Mutating a minibinder against Protein yippee-like

The target is Protein yippee-like, from Phaffomycetaceae.

Target sequence: MGLYYQKQLDNKNNTRTIYRCADCHSHIFTSAHVQSDNFNGKHGPGFLVSRVVNVKPGKFEAREMLTGMYEVCDIHCQQCDLYLGWKYLHADRYEEKYKEHSYVMELRDLDHDDKDKKMTRHSNVLNVWY

Starting binder sequence: QTLAELLAEIEGYNRRIREIERQEDAAEAAGTPEGEAEIVRLDAEMNELNRQNRPVMDRFFALRDEETARRRRQRRQQQ

In silico complex, binder last:
Amino acid sequence: MGLYYQKQLDNKNNTRTIYRCADCHSHIFTSAHVQSDNFNGKHGPGFLVSRVVNVKPGKFEAREMLTGMYEVCDIHCQQCDLYLGWKYLHADRYEEKYKEHSYVMELRDLDHDDKDKKMTRHSNVLNVWY
Amino acid sequence: QTLAELLAEIEGYNRRIREIERQEDAAEAAGTPEGEAEIVRLDAEMNELNRQNRPVMDRFFALRDEETARRRRQRRQQQ
């Protein structure tokens, strides 16, 4: 039971996977929001995700990654403050600007209710650039 | 199809996704049953955009990886 209003994500047709905070189980995003499963976070595989709920941003910072310089903010669970990933605010390189306003959500910090075959492919993400 | 063309398609999808995000924010701020219903419709639209964009993103990464591998082979051969 959280201290904040929590949005509930829809999966009435059981066609989606709902990803939740690993610690408090707040809904964070669904498989419908996943743009790519070929990303890496700080602590392992991650998804590039277009929309998340029940999160709060951390401080804005510059971050050097394998693909160049970015401006990002870390993303935490609004309910329990668990680190979940980061949001891309700005990408310096033109070829990386498609990431702007999307999130890298780290699979280590998430639970889900259903197995999604797209999710099992994250083991092949060793060539992914973040 | 070139890397630049694939990027342009991806950016087109991203612009539409960002517009949907703005609409979802507005619908959420309304705090009404009508706003909640609108969020469900907008989420379905976002899902369809992501579905359409996914093969474009996959092709972009594959082509970029091929180009990177080709450049690495050429550098080793020239050294």

Every structure and change in binding described here is a computed prediction, not a measurement.

The first round makes three mutations in the binder: I to Y at position 10 and E to W at 24, in helix 1, and M to Q at 46, in helix 2. The starting design has no reliable placement on the target, so their original contacts are unknown. Might this variant bind more poorly?

Prediction: Yes, poorer binding is expected. It finds no clear placement either, so contacts cannot explain the drop. The starting design remains the incumbent, the best so far.

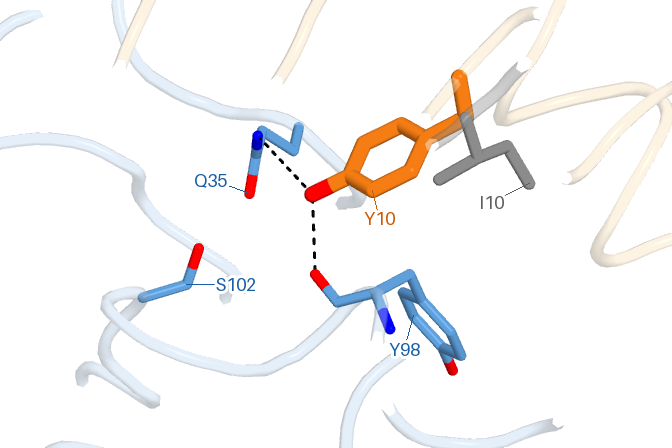
I to Y at position 10 near target Q35, Y98 and S102, with the old side chain gray, the new one orange and target residues blue. The close-ups each come from a single predicted structure, whose polar contacts are dashed; the text follows the consensus of the predictions, so the two can differ.

Next come E to R at position 11, in helix 1, and D to Q at 58, in helix 2, replacing two acids with no known partners. What would you expect this to do to binding?

Prediction: Probably weaken it. The binder becomes more positive, but without a trustworthy model of the complex the cause is unclear. Both mutations are dropped.

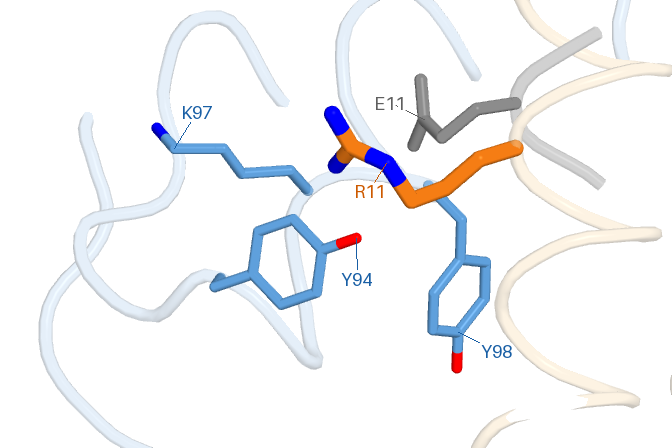
E to R at position 11, with target Y94, K97 and Y98.

Now the binder gets R to P at position 72, in the loop after helix 2, where the arginine has no established contact. Would that compromise its hold?

Prediction: Unlikely; the hold would probably tighten. The binder now settles into a defined position, although P72 makes no consistent contact with the target. Proline restricts the backbone, so the benefit may be indirect. This variant becomes the incumbent.

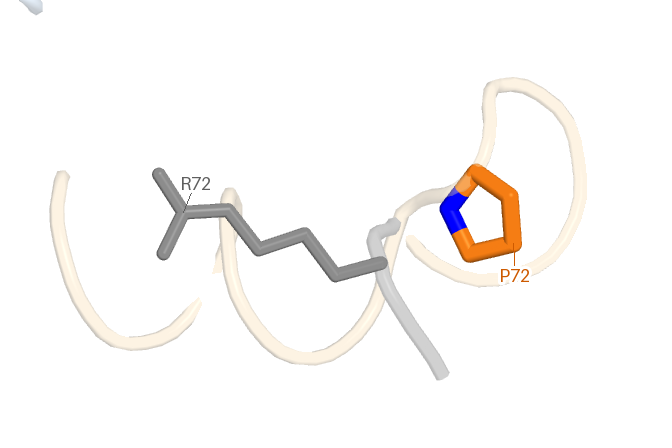
R to P at position 72, with no target residue near enough to draw.

The next mutation is R to L at position 64, in helix 2. The arginine forms a salt bridge with target E96 but also sits near the like charge of target K99. Might the variant bind more poorly?

Prediction: Yes, much poorer binding is expected, and the placement becomes uncertain. A positive side chain beside E96 seems to be worth more than any relief from repulsion by K99. R64 stays.

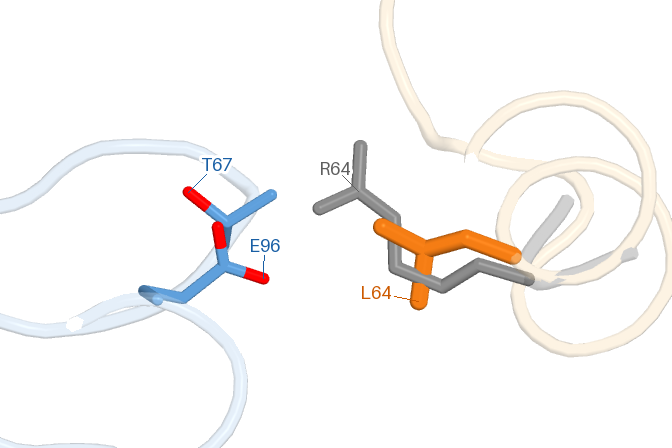
R to L at position 64, with target T67 and E96.

This round pairs E to Q at position 24 with R to K at 64. The old residues form salt bridges with target R51 and E96, respectively. What should happen to binding?

Prediction: Probably little. Q24 has no regular partner and K64 only grazes target Y98, while binder N50 and M57 lose their packing against target V34, Q35 and S36. The contacts do not explain this tolerance, though lysine, unlike leucine, keeps the positive charge. The incumbent is unchanged.

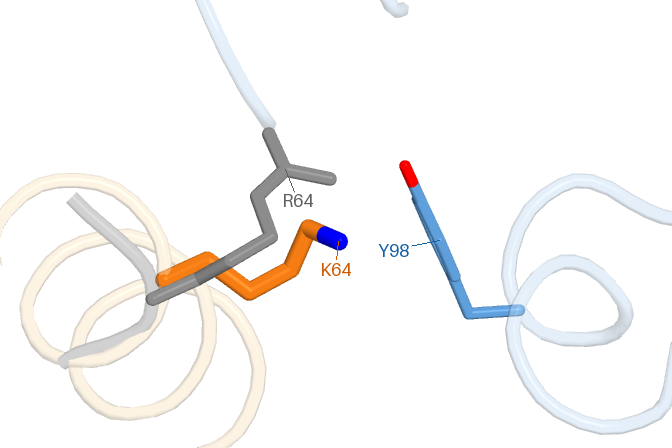
R to K at position 64, with target Y98.

Three mutations follow: L to N at position 7, V to K at 40 and F to I at 61. L7 rests against target Y94, E95 and Y98, V40 brushes target D10 and N13, and F61 lies against target F39 and Y98. Would the hold suffer?

Prediction: Yes, probably severely. No convincing arrangement remains, and the set is discarded. A polar residue at 7 and a smaller one at 61 may cover the target's aromatic rings poorly, but the three effects cannot be separated.

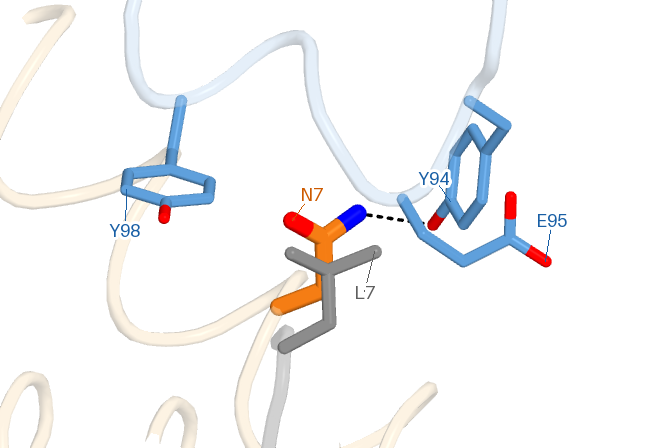
L to N at position 7, with target Y94, E95 and Y98.

Helix 1 now takes R to Y at position 18, E to W at 21 and D to Y at 25. R18 hydrogen-bonds to the backbone of target E100. E21 hydrogen-bonds to target S50 and packs against it and R51, while D25 forms a salt bridge with R51. Might binding be poorer?

Prediction: Yes, far poorer binding is expected, with no dependable placement. Three bulky rings may crowd this surface while removing useful polar interactions. None is kept.

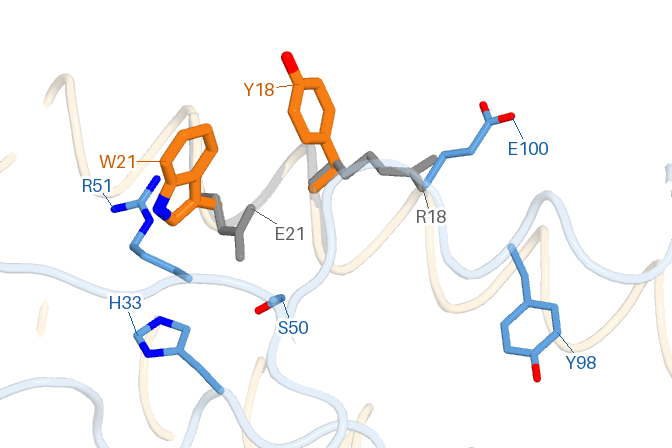
E to W at position 21 and R to Y at 18, with target H33, S50, R51, Y98 and E100.

The next round makes only R to S at position 18, replacing the arginine that reaches the backbone of target E100. What would you expect for binding?

Prediction: Probably a large weakening. The binder loses its defined position. Serine is presumably too short to reach E100, and it also removes a charge, either of which could matter in this design. R18 stays.

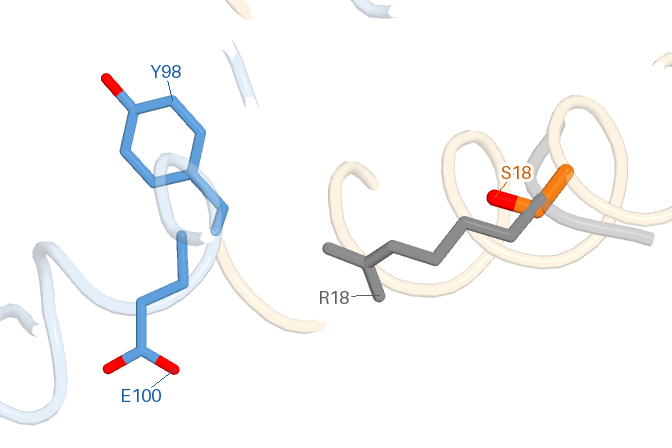
R to S at position 18, with target Y98 and E100.

Now come I to V at position 20, E to I at 21 and L to V at 63. Only E21 has regular target contacts, its hydrogen bond to S50 and packing on S50 and R51. Would these mutations compromise the hold?

Prediction: Unlikely; the hold should tighten greatly. I21 packs against target S50, and neither valine engages the target. Binder E24 gains a hydrogen bond to target H33 and packing on R51, and binder N47 takes over from D43 in packing against target R16. Binder R18 loses its bond to E100, so that bond is not always needed. A compact nonpolar residue at 21 may let the helix seat better, though the valines could contribute. All three enter the incumbent.

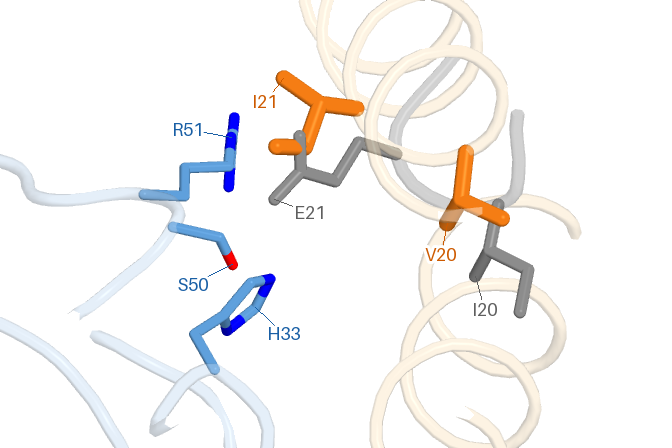
E to I at position 21 and I to V at 20, with target H33, S50 and R51.

This round combines L to E at position 7 with D to E at 43. L7 lies against target Y94 and E95, and D43 forms a salt bridge with target R16. Might the variant bind more poorly?

Prediction: Yes, much poorer binding is expected, and its position is unresolved. An acid at 7 may repel E95 and give up nonpolar packing, while the longer acid at 43 may fit R16 less well. Both are dropped.

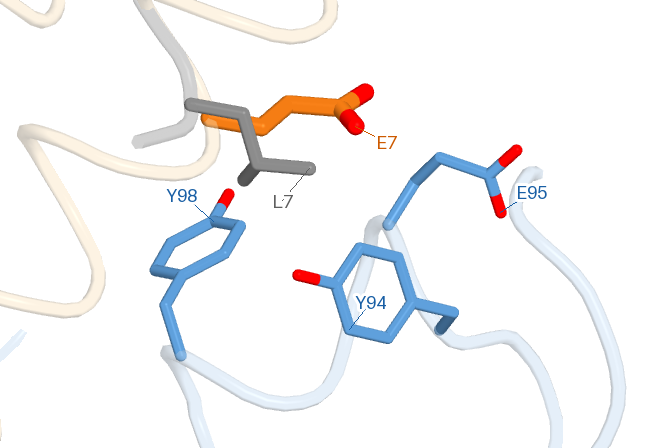
L to E at position 7, with target Y94, E95 and Y98.

Next is M to L at position 46, where the binder's methionine packs against target H33. What should this do to binding?

Prediction: Probably weaken it greatly. L46 only skims target A32 and H33. Binder E24 loses its hydrogen bond to H33 and its packing on R51, and binder N47 stops packing against target R16. Branched leucine may fit awkwardly in this setting and disturb its neighbors. M46 is retained.

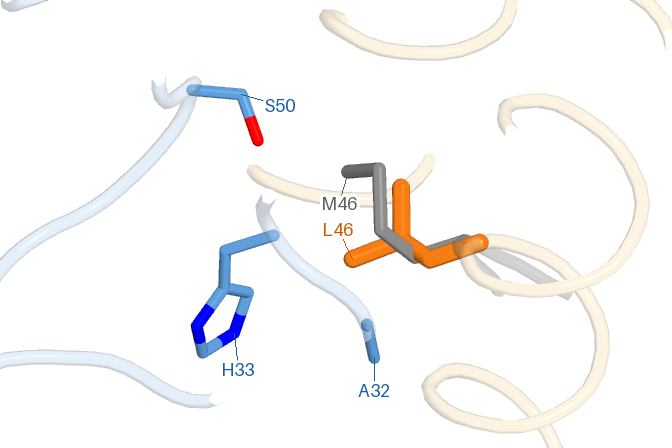
M to L at position 46, with target A32, H33 and S50.

M to L at position 46 now comes with F to T at 60. The old residues rest on target H33 and Y98, respectively. Would the pair compromise the hold?

Prediction: Yes, probably by a lot. L46 makes only glancing contact with target A32, H33 and S50, T60 no longer reaches Y98, and binder E24 and N47 lose the same contacts as before. Leucine alone gives a large drop, so the threonine's cost is unknown. Neither is kept.

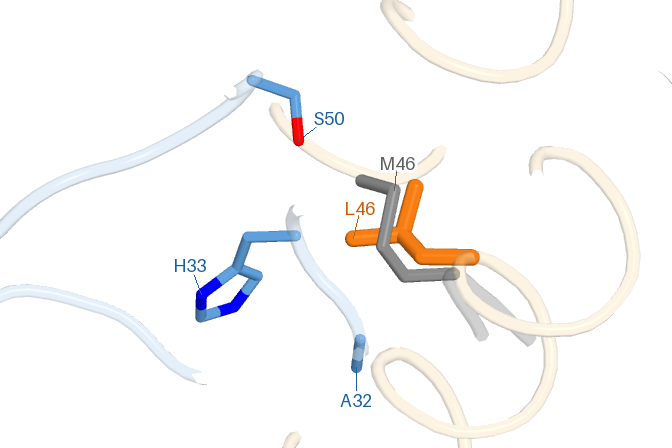
M to L at position 46, with target A32, H33 and S50.

The following round makes D to E at position 25, F to T at 60 and R to L at 64. D25 and R64 form salt bridges with target R51 and E96, and F60 packs against target Y98. Might binding be poorer?

Prediction: Yes, far poorer binding is expected, with no reliable placement. Leucine at 64 hurt an earlier incumbent on its own and may account for much of this. The incumbent stands.

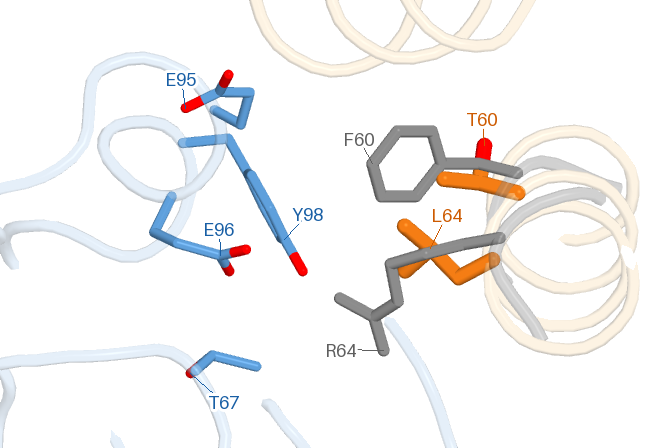
R to L at position 64 and F to T at 60, with target T67, E95, E96 and Y98.

Now the binder takes I to W at position 10, F to N at 61 and R to Y at 76. I10 contacts target Y98, F61 lies against target N38, F39 and Y98, and R76, in the trailing loop, grazes target G41 and G44. What would you expect?

Prediction: Probably much weaker binding. The complex is no longer well defined. Tryptophan may be too large beside Y98, and asparagine cannot replace a phenyl ring's packing, but neither is tested alone. All three are dropped.

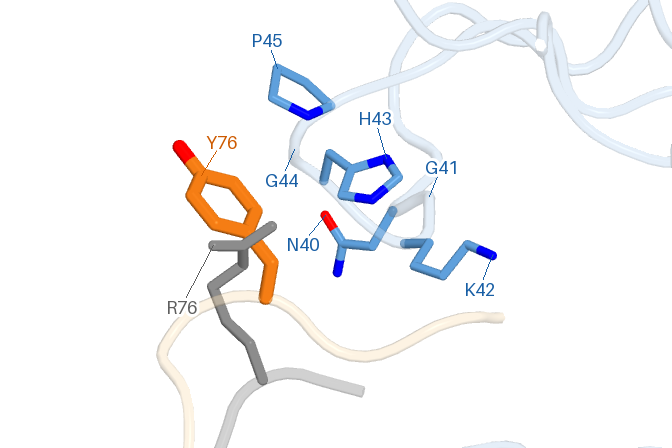
R to Y at position 76, with target N40, G41, K42, H43, G44 and P45.

This round joins D to E at position 25 with M to L at 46. D25 pairs with target R51, and M46 sits against target H33. Would the hold be compromised?

Prediction: Unlikely; it probably stays about the same. E25 keeps the salt bridge and also packs against R51, while L46 rests on target A32. Binder E24, E28 and N47 lose packing on target R51, K7 and R16, respectively. Since leucine alone is costly, the longer acid appears to compensate, perhaps through its closer fit to R51. With no net gain, the incumbent stays.

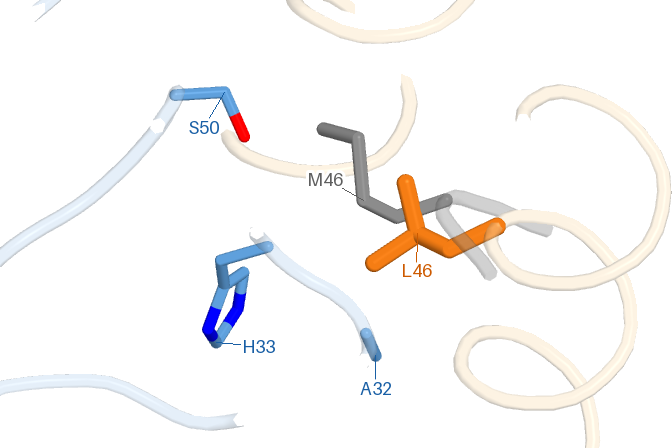
M to L at position 46, with target A32, H33 and S50.

R to L at position 64 is now tried alone on the current incumbent, where the arginine forms a salt bridge with target E96. Might this variant bind more poorly?

Prediction: Yes, much poorer binding is again expected. L64 finds no lasting partner, and binder N47 loses its packing against target R16. Together with the tolerated lysine, this suggests that positive charge matters here. R64 stays.

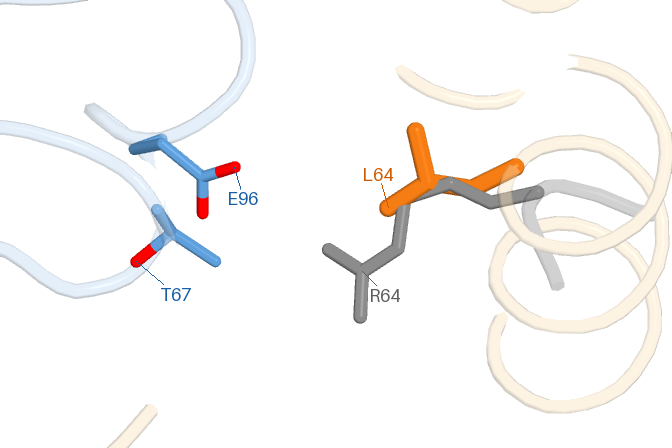
R to L at position 64, with target T67 and E96.

The next pair is I to M at position 10 and M to A at 46. I10 packs against target Y98, and M46 against target H33. What should happen to binding?

Prediction: It probably strengthens. M10 and A46 keep those same partners, binder I21 gains packing on H33, and binder D58 is no longer close to the like charge of target D37. Alanine may let the helices close around H33, and flexible methionine may adapt to Y98, but the credit cannot be divided. Both are carried forward.

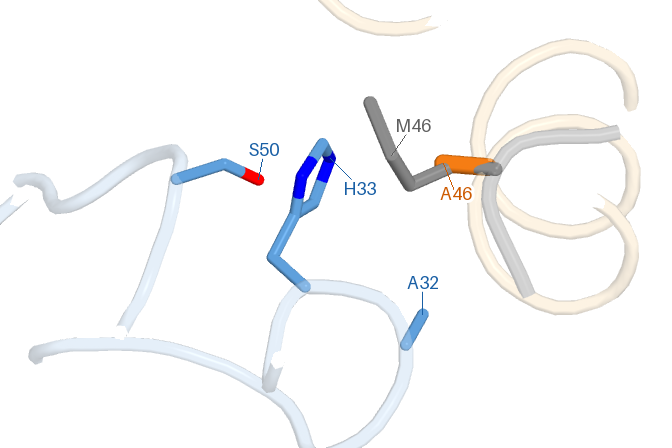
M to A at position 46, with target A32, H33 and S50.

That last incumbent is the overall best, with a confidently modelled interface and far better predicted binding than the start. It carries M10, V20, I21, A46, V63 and P72.

Final binder sequence: QTLAELLAEMEGYNRRIREVIRQEDAAEAAGTPEGEAEIVRLDAEANELNRQNRPVMDRFFAVRDEETARRPRQRRQQQ

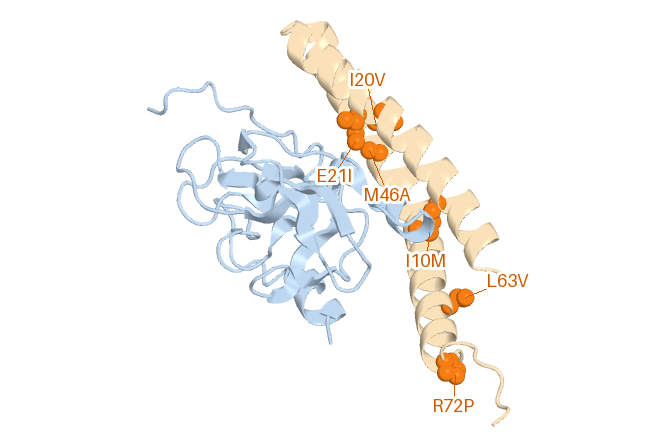
The final complex, with the target pale blue, the binder pale orange and side chains that differ from the start as orange spheres.

The predictions favor nonpolar cover for the target's aromatic residues. Binder M10, M57, F60 and F61 gather around target Y98, with F61 also on F39 and L7 on Y94 and E95. Around target H33, they favor compact side chains, I21 and A46. Proline at 72 helps without a steady contact.

Polar groups complete the modelled interface. Binder acids E24, D25 and E28 pair with target R51, E28 also with K7, and D43 with R16, while position 64 favors a positive residue near target E96. Binder E11, N14 and N50 hydrogen-bond to target Y94, Q35 and the A32 backbone, respectively.

The predictions argue against leucine at 64, leucine at 46 without the longer acid at 25, and serine at 18, although that was tested only in an earlier design. On weaker evidence, from combined mutations, they also disfavor polar residues at 7, smaller ones at 60 and 61, and bulky aromatics along the binding face of helix 1.